Side-chain replacements in a minibinder against a Cohnella Mov34/MPN/PAD-1 protein

The target was a Mov34/MPN/PAD-1 family protein from Cohnella. Its binding site combined a helix bearing aliphatic, aromatic and charged side chains with neighbouring tryptophan-rich loops.

Target sequence: MTAIRQANMSEAAREKLIRDCLARAPYETCGILLGTIENDRLYADEHRLVRNASAEPFATFRFDPADWVRVYYDAQKNQRSIVGIFHSHPQGSPTPSALDRAGWDGWATYWIVSLADGHANVHVFGRTPWNEWTKIATNPKPR

Starting binder, 92 residues: LFFFFLLFSLLSKSERKKNKKYLKDFLYQIKNQKQTAKEFKKILKELEADDDDDDDDKEEKKEFKEFLKNLLKTRYGSLDQEEEEIEKLLNQ

The two are predicted to dock like this:
């Protein structure tokens, strides 16, 4: 499969994702991204929240299994493809932590919503065949 | 997963040592996926035990059970084999 070189998200979809993450700060918000992958380009047009069941929700996330399988089923039932997972860093870095990297479970992309000093940014990562994380170019205003 | 294992076998000894960290990370990821699969199996078992025909959502529950069975068979169906292969490579 071709590595993802660009991730696109409309401004409306981006604003909605950021709003959900801000509403839950200082807890890490997590969930999935719905969209399509065409060749080496990813298009994310919606997100779905998954309950964060981590014992340390200020610093880590863990998908609640019951909520996760429900969200997964709803996506399939509505013929939507999961193109990545996301979580927020309410007080942290725009990059994945060592724990984030170790917890990766084979999704095409990983999205981090950094929240710092009233500003929010969306960062997208993929992995090389050598299991190294690489940042993927983003286009927050595809039109 | 298969393509990664093939590439690992072609590496020099020094490259294999460098890449053992990546194999350990991948093993940890598979173990996390196995824990997720275990939780999904528990949910499925509970749904199968709660076979209440009076439920308004009987057909939706049936569809959800079948979805969950298929998910376990496909996405989570080869994890033991993948773990064994990675452990074998780590012992080289």
């Amino acid at each position: 499969m071709t590595a993802i070189r660009q991730a696109n998200m409309s401004e409306a979809a981006r604003e909605k994702l950021i709003r959900d993450c801000l509403a839950r700060a200082p807890y890490e918000t997590c969930g999935i991204l719905l969209g399509t992958i065409e060749n080496d380009r990813l298009y994310a047009d919606e997100h779905r929240l998954v309950r964060n069941a981590s014992a340390e929700p200020f610093a880590t996330f863990r998908f609640d299994p019951a909520d996760w399988v429900r969200v997964y089923y709803d996506a399939q039932k509505n013929q939507r493809s999961i193109v990545g997972i996301f979580h927020s860093h309410p007080q942290g870095s725009p990059t994945p932590s060592a724990l984030d990297r170790a917890g990766w479970d084979g999704w095409a992309t990983y999205w981090i919503v950094s929240l710092a000093d009233g500003h929010a940014n969306v960062h997208v990562f993929g992995r090389t065949p050598w299991n190294e994380w690489t940042k993927i170019a983003t286009n927050p205003k595809p039109r | 997963l298969f393509f990664f294992f093939l590439l690992f076998s072609l590496l020099s000894k020094s490259e294999r040592k460098k890449n053992k960290k990546y194999l350990k990370d991948f093993l940890y990821q598979i173990k996390n996926q196995k824990q997720t699969a275990k939780e999904f199996k528990k949910i499925l078992k509970e749904l199968e035990a709660d076979d209440d025909d009076d439920d308004d959502d009987k057909e939706e529950k049936k569809e959800f059970k079948e979805f969950l069975k298929n998910l376990l068979k496909t996405r989570y169906g080869s994890l033991d084999q993948e773990e064994e292969e990675i452990e074998k490579l780590l012992n080289q």

The binder's second and third helices met the target helix from P65 to K77 and the target loops around D105 and W130. All structures and binding changes described here were computed, not measured in the lab.

1. F67M with R75N appeared, in the prediction, to impair binding severely. In the binder's third helix, F67 had rested against target V69, Y72, Y73 and Q76, while R75 had touched target Y72 and W107 and hydrogen-bonded to the D105 backbone. The variant could not be placed reliably, so its contacts were unknown. The starting design remained the current lead.

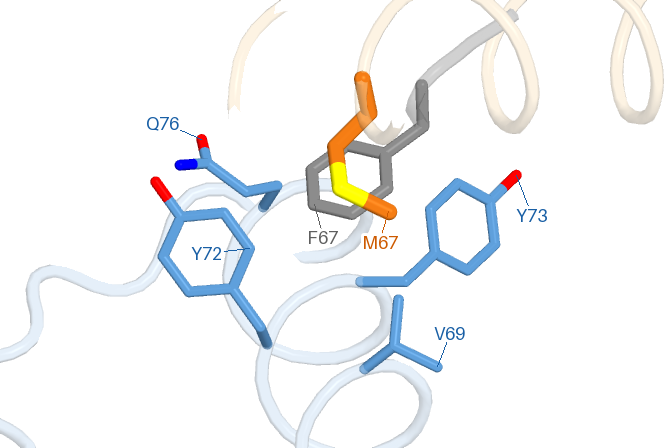
F67M is shown with the old side chain in gray, the new one in orange, and target V69, Y72, Y73 and Q76 in blue. The close-ups each come from a single predicted structure, whose polar contacts are dashed; some don't hold up in repeat predictions, and the text doesn't count them.

2. The variant carrying Y22W and L71F was a much weaker predicted binder than the current lead. Binder Y22, in the second helix, had lain against target W130 and hydrogen-bonded to E132, and binder L71 had touched target Y72. Both replacements added bulk, but without a dependable pose, crowding was only a possible cause.

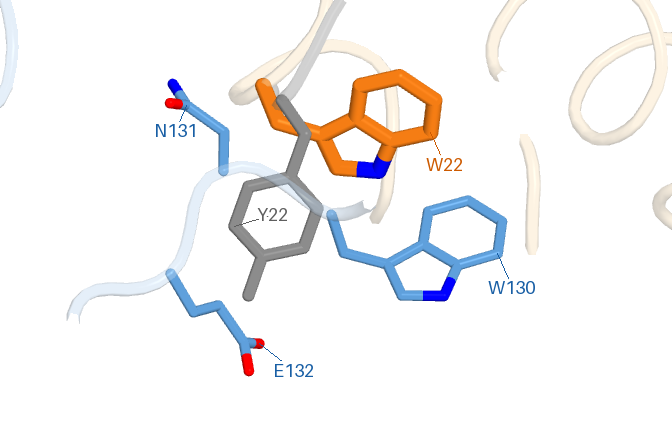
Y22W is shown beside target W130, N131 and E132.

3. Against the current lead, F26W with E60V was predicted to make a far poorer binder. Binder F26 had only grazed target N131, whereas E60 had hydrogen-bonded to target Y73 and formed a salt bridge with K77. Valine could supply neither polar interaction, although no reliable pose emerged to show what changed.

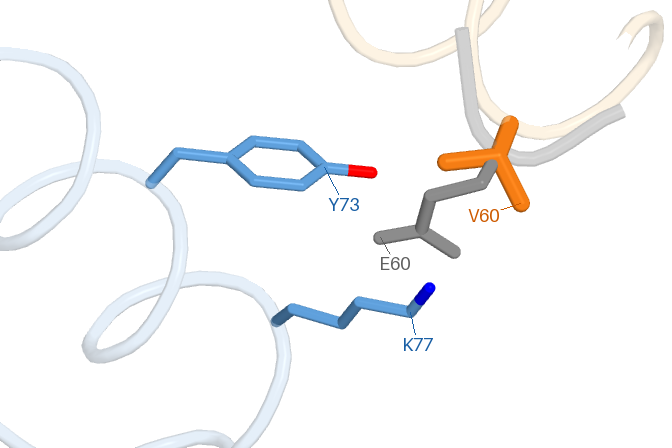
E60V is shown beside target Y73 and K77.

4. Following F26N and E60L, predicted affinity decreased. Binder L60 still touched target Y73 but lacked the hydrogen bond and salt bridge, and N26 met target A102. The binder shifted, bringing its D25 and Q29 onto target L99 and separating its Y22 from target E132. The starting design was kept.

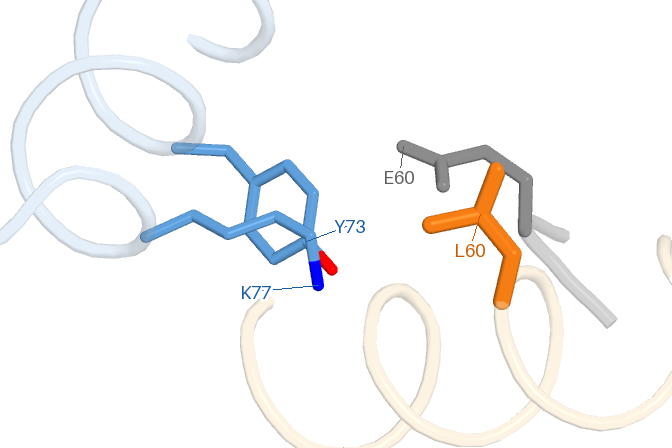
E60L is shown with target Y73 and K77.

5. N19R with F64M appeared to improve modelled binding. Binder position 19 had no stable contact before or after. Binder F64 had covered target V69 and Y73; M64 kept Y73 while binder L68 took up V69. Flexible methionine may have let the helices settle together, though its share of the gain was not isolated. Despite losing the bond from binder Y22 to target E132, this variant became the current lead.

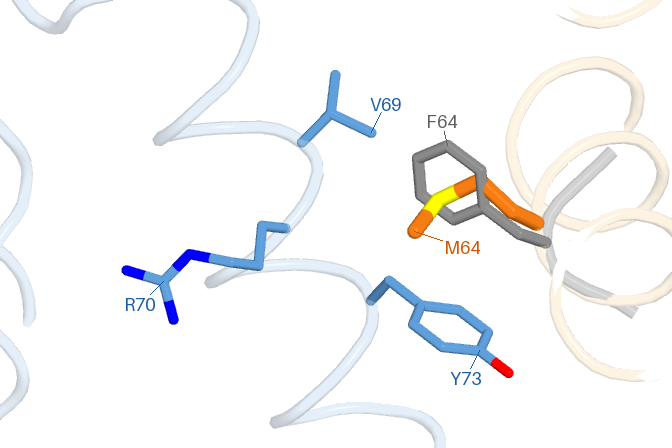
F64M is shown with target V69, R70 and Y73.

6. With F4Q and F40L, the variant was a weaker predicted binder than the current lead. Binder F40 had spanned target P65, W68 and V69, and the smaller leucine no longer reached W68, a plausible cost. In the binder's first helix, position 4 also exchanged target P129 for W130.

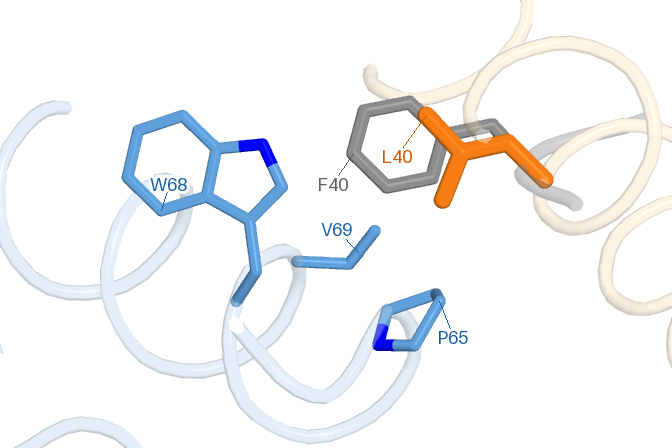
F40L is shown against target P65, W68 and V69.

7. F67L with R75D was predicted to leave a far poorer binder than the current lead. Binder L67 kept target Y72 and Y73 but lost Q76. Binder D75 made no lasting contact, where arginine had reached target W107 and the D105 backbone, and the binder shifted toward target L99. Aspartate was probably too short, and its side chain could not donate that hydrogen bond.

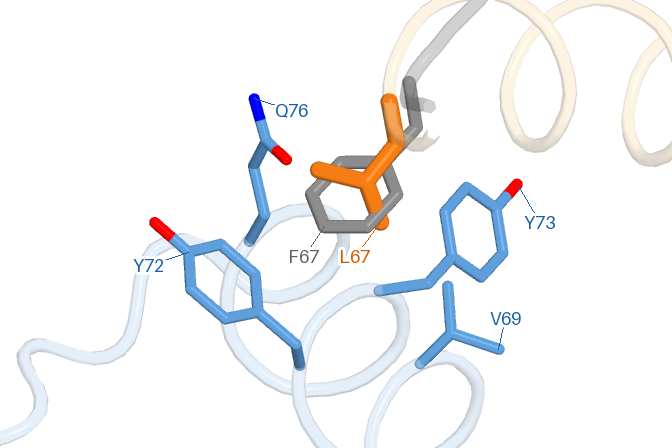
F67L is shown among target V69, Y72, Y73 and Q76.

8. After Y22F and E63Q, computed affinity was maintained. Binder position 22 moved from target N131 to W130 and E132. Binder Q63 preserved the hydrogen bond to target Y73 but gave up the salt bridge to K77. That bridge seemed dispensable, unless new contacts, such as binder L7 and L11 on target W130, compensated. Neither replacement was kept.

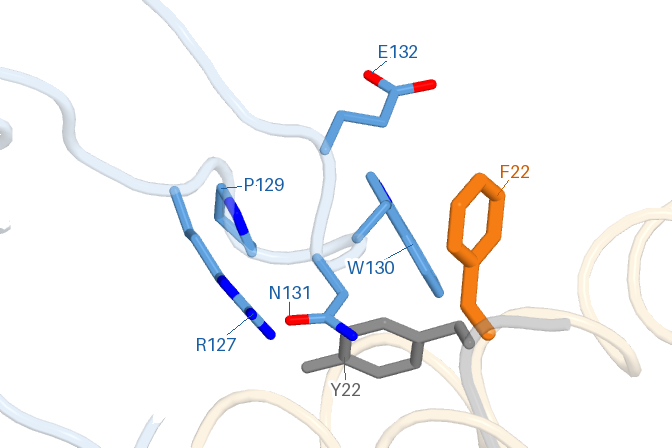
Y22F is shown near target R127, P129, W130, N131 and E132.

9. Y22D with R75L appeared to impair modelled binding. Binder D22 merely brushed target W130 and N131, where tyrosine had rested on N131. Binder L75 found target Y72 but lost arginine's contacts with W107 and the D105 backbone. New packing by binder L7 and L11 on target W130 apparently did not make up the difference.

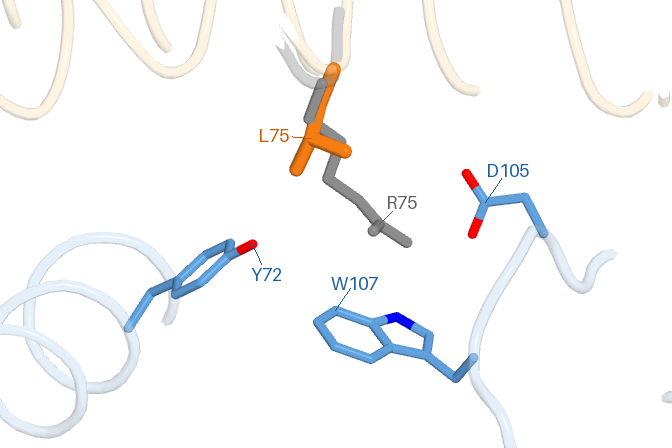
R75L is shown with target Y72, D105 and W107.

10. The M64S and R75Q variant was a much weaker predicted binder than the current lead. Binder M64 had leaned on target Y73, and R75 had engaged target D105 and W107. Both new side chains were shorter and may have left these aromatic surfaces uncovered, but no trustworthy pose was available to check.

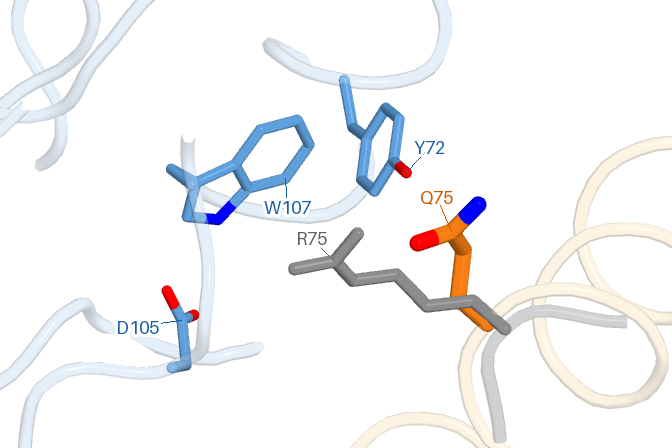
R75Q is shown laid onto the earlier design's pose, beside target Y72, D105 and W107.

11. Against the current lead, E39R with M64K was predicted to give a far poorer binder. Binder E39 had touched target P65, and M64 target Y73. The variant had no dependable placement. Positive charges may have been unwelcome near target R62 and R70.

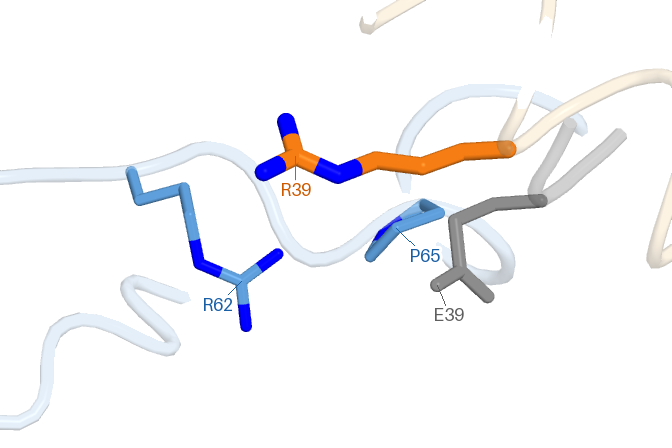
E39R is shown beside target R62 and P65.

12. Following D25E and E63D, predicted affinity increased. Binder D25 had only skimmed the target loops, whereas the longer E25 formed a salt bridge with target R101. The shorter binder D63 still touched target Y73 but lost its hydrogen bond and the K77 bridge. Binder Y22 and Q29 also gained hydrogen bonds, suggesting that a better fit at the loops outweighed those losses. Both replacements entered the current lead.

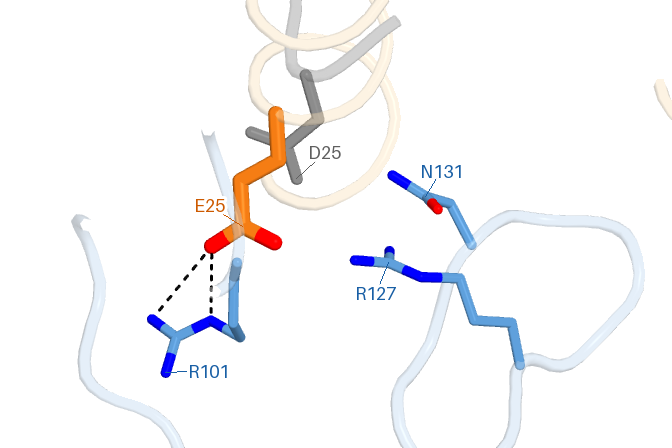
D25E is shown with target R101, R127 and N131.

13. E60T with F67Y appeared to impair predicted binding severely. Binder E60 had touched target Y73, and F67 had nestled among target Y72, Y73 and Q76. Burying a new hydroxyl or removing the acid could each have been costly, but the pose was too uncertain to tell.

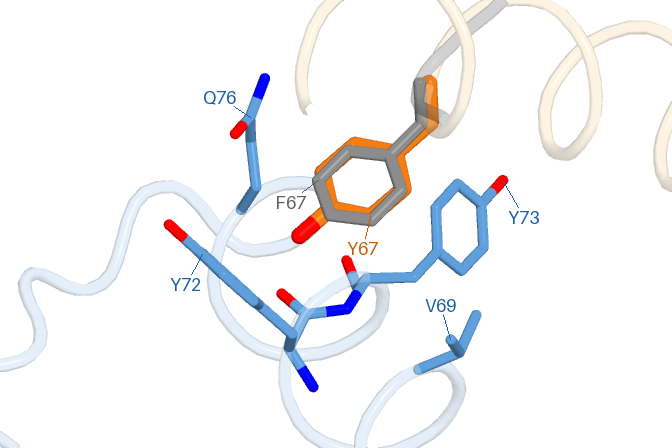
F67Y is shown laid onto the earlier design's pose, among target V69, Y72, Y73 and Q76.

14. With E25Q and Y28R, the variant was a stronger predicted binder than the current lead. Binder position 25 traded its salt bridge with target R101 for a backbone hydrogen bond to N131. Binder R28 settled on target A102, which tyrosine had only grazed. Binder F26 gained target W130, Q29 gained target G106, and N32 bonded to the target G103 backbone. This broader engagement of the loops may have been worth more than the charge pair. Both replacements were carried forward.

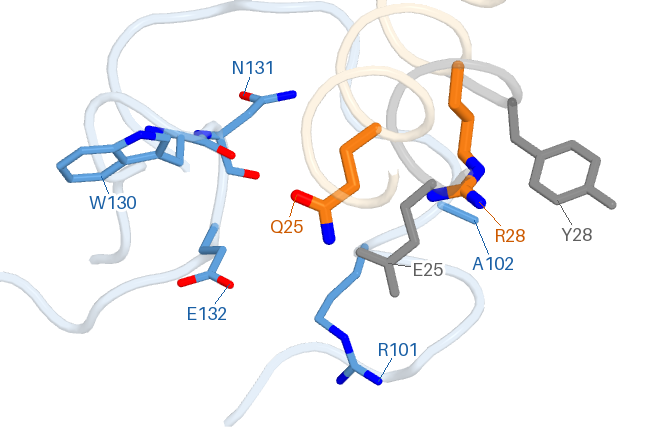
E25Q and Y28R are shown with target R101, A102, W130, N131 and E132.

15. F2L with S78T was predicted to leave binding essentially unchanged. Neither binder position held a stable target contact before or after, which fitted the result. The current lead was retained.

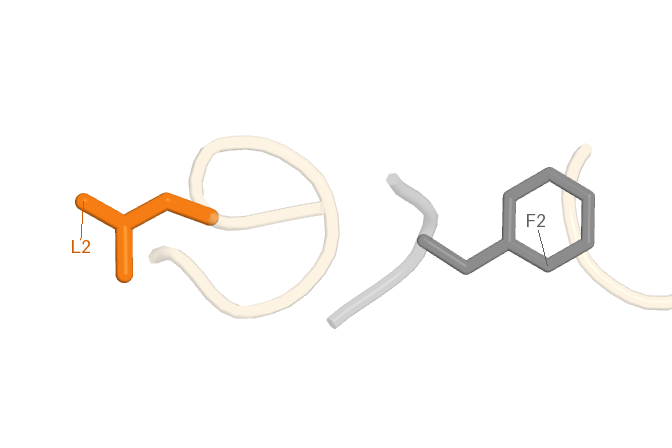
F2L is shown with the old binder laid onto the new pose and no target residue near enough to draw.

16. After L1M and Y22R, computed affinity was maintained. Binder position 1 lost a glancing contact with target P129. Binder R22 lay against target W130 and E132 as tyrosine had, and added a salt bridge to E132, perhaps too exposed to water to help much. Neither replacement was adopted.

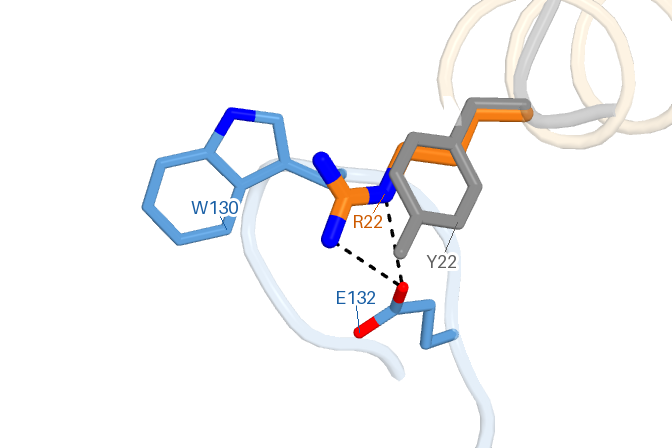
Y22R is shown beside target W130 and E132.

The best design carried N19R, D25Q, Y28R, E63D and F64M, and was predicted to bind far better than the start.

Final sequence: LFFFFLLFSLLSKSERKKRKKYLKQFLRQIKNQKQTAKEFKKILKELEADDDDDDDDKEEKKDMKEFLKNLLKTRYGSLDQEEEEIEKLLNQ

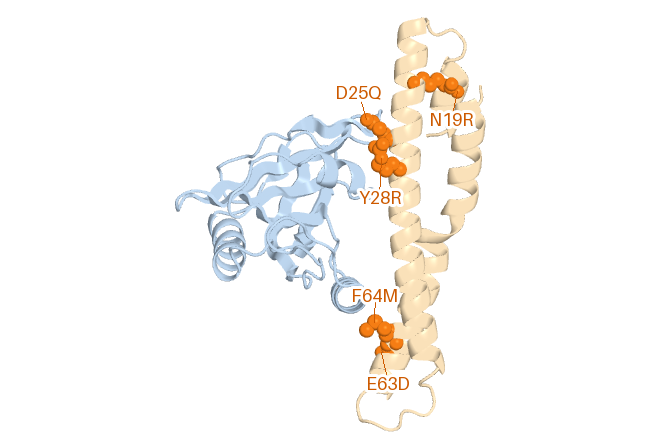
The whole final complex is shown with the target in pale blue, the binder in pale orange, and side chains that differ from the start as orange spheres.

The predictions favored a hydrophobic binder face of F40, I43, M64, F67, L68 and L71 over the target helix, especially its V69, Y72 and Y73. They favored keeping phenylalanine at binder positions 40 and 67, methionine at 64, glutamate at 60 near target K77, and arginine at 75 against target W107. Along the target loops, they favored binder Q25, R28, Q29, N32 and Q33, polar residues that supplied packing and backbone hydrogen bonds. Binder position 22 accepted tyrosine, phenylalanine or arginine, and 63 accepted glutamate, glutamine or aspartate.

The predictions disfavored replacing binder F40, E60, F67 or R75, putting serine or lysine at 64, or reversing the charge of E39, which finally paired with target R62. Because replacements always came in pairs, each of these single-position preferences remained an inference.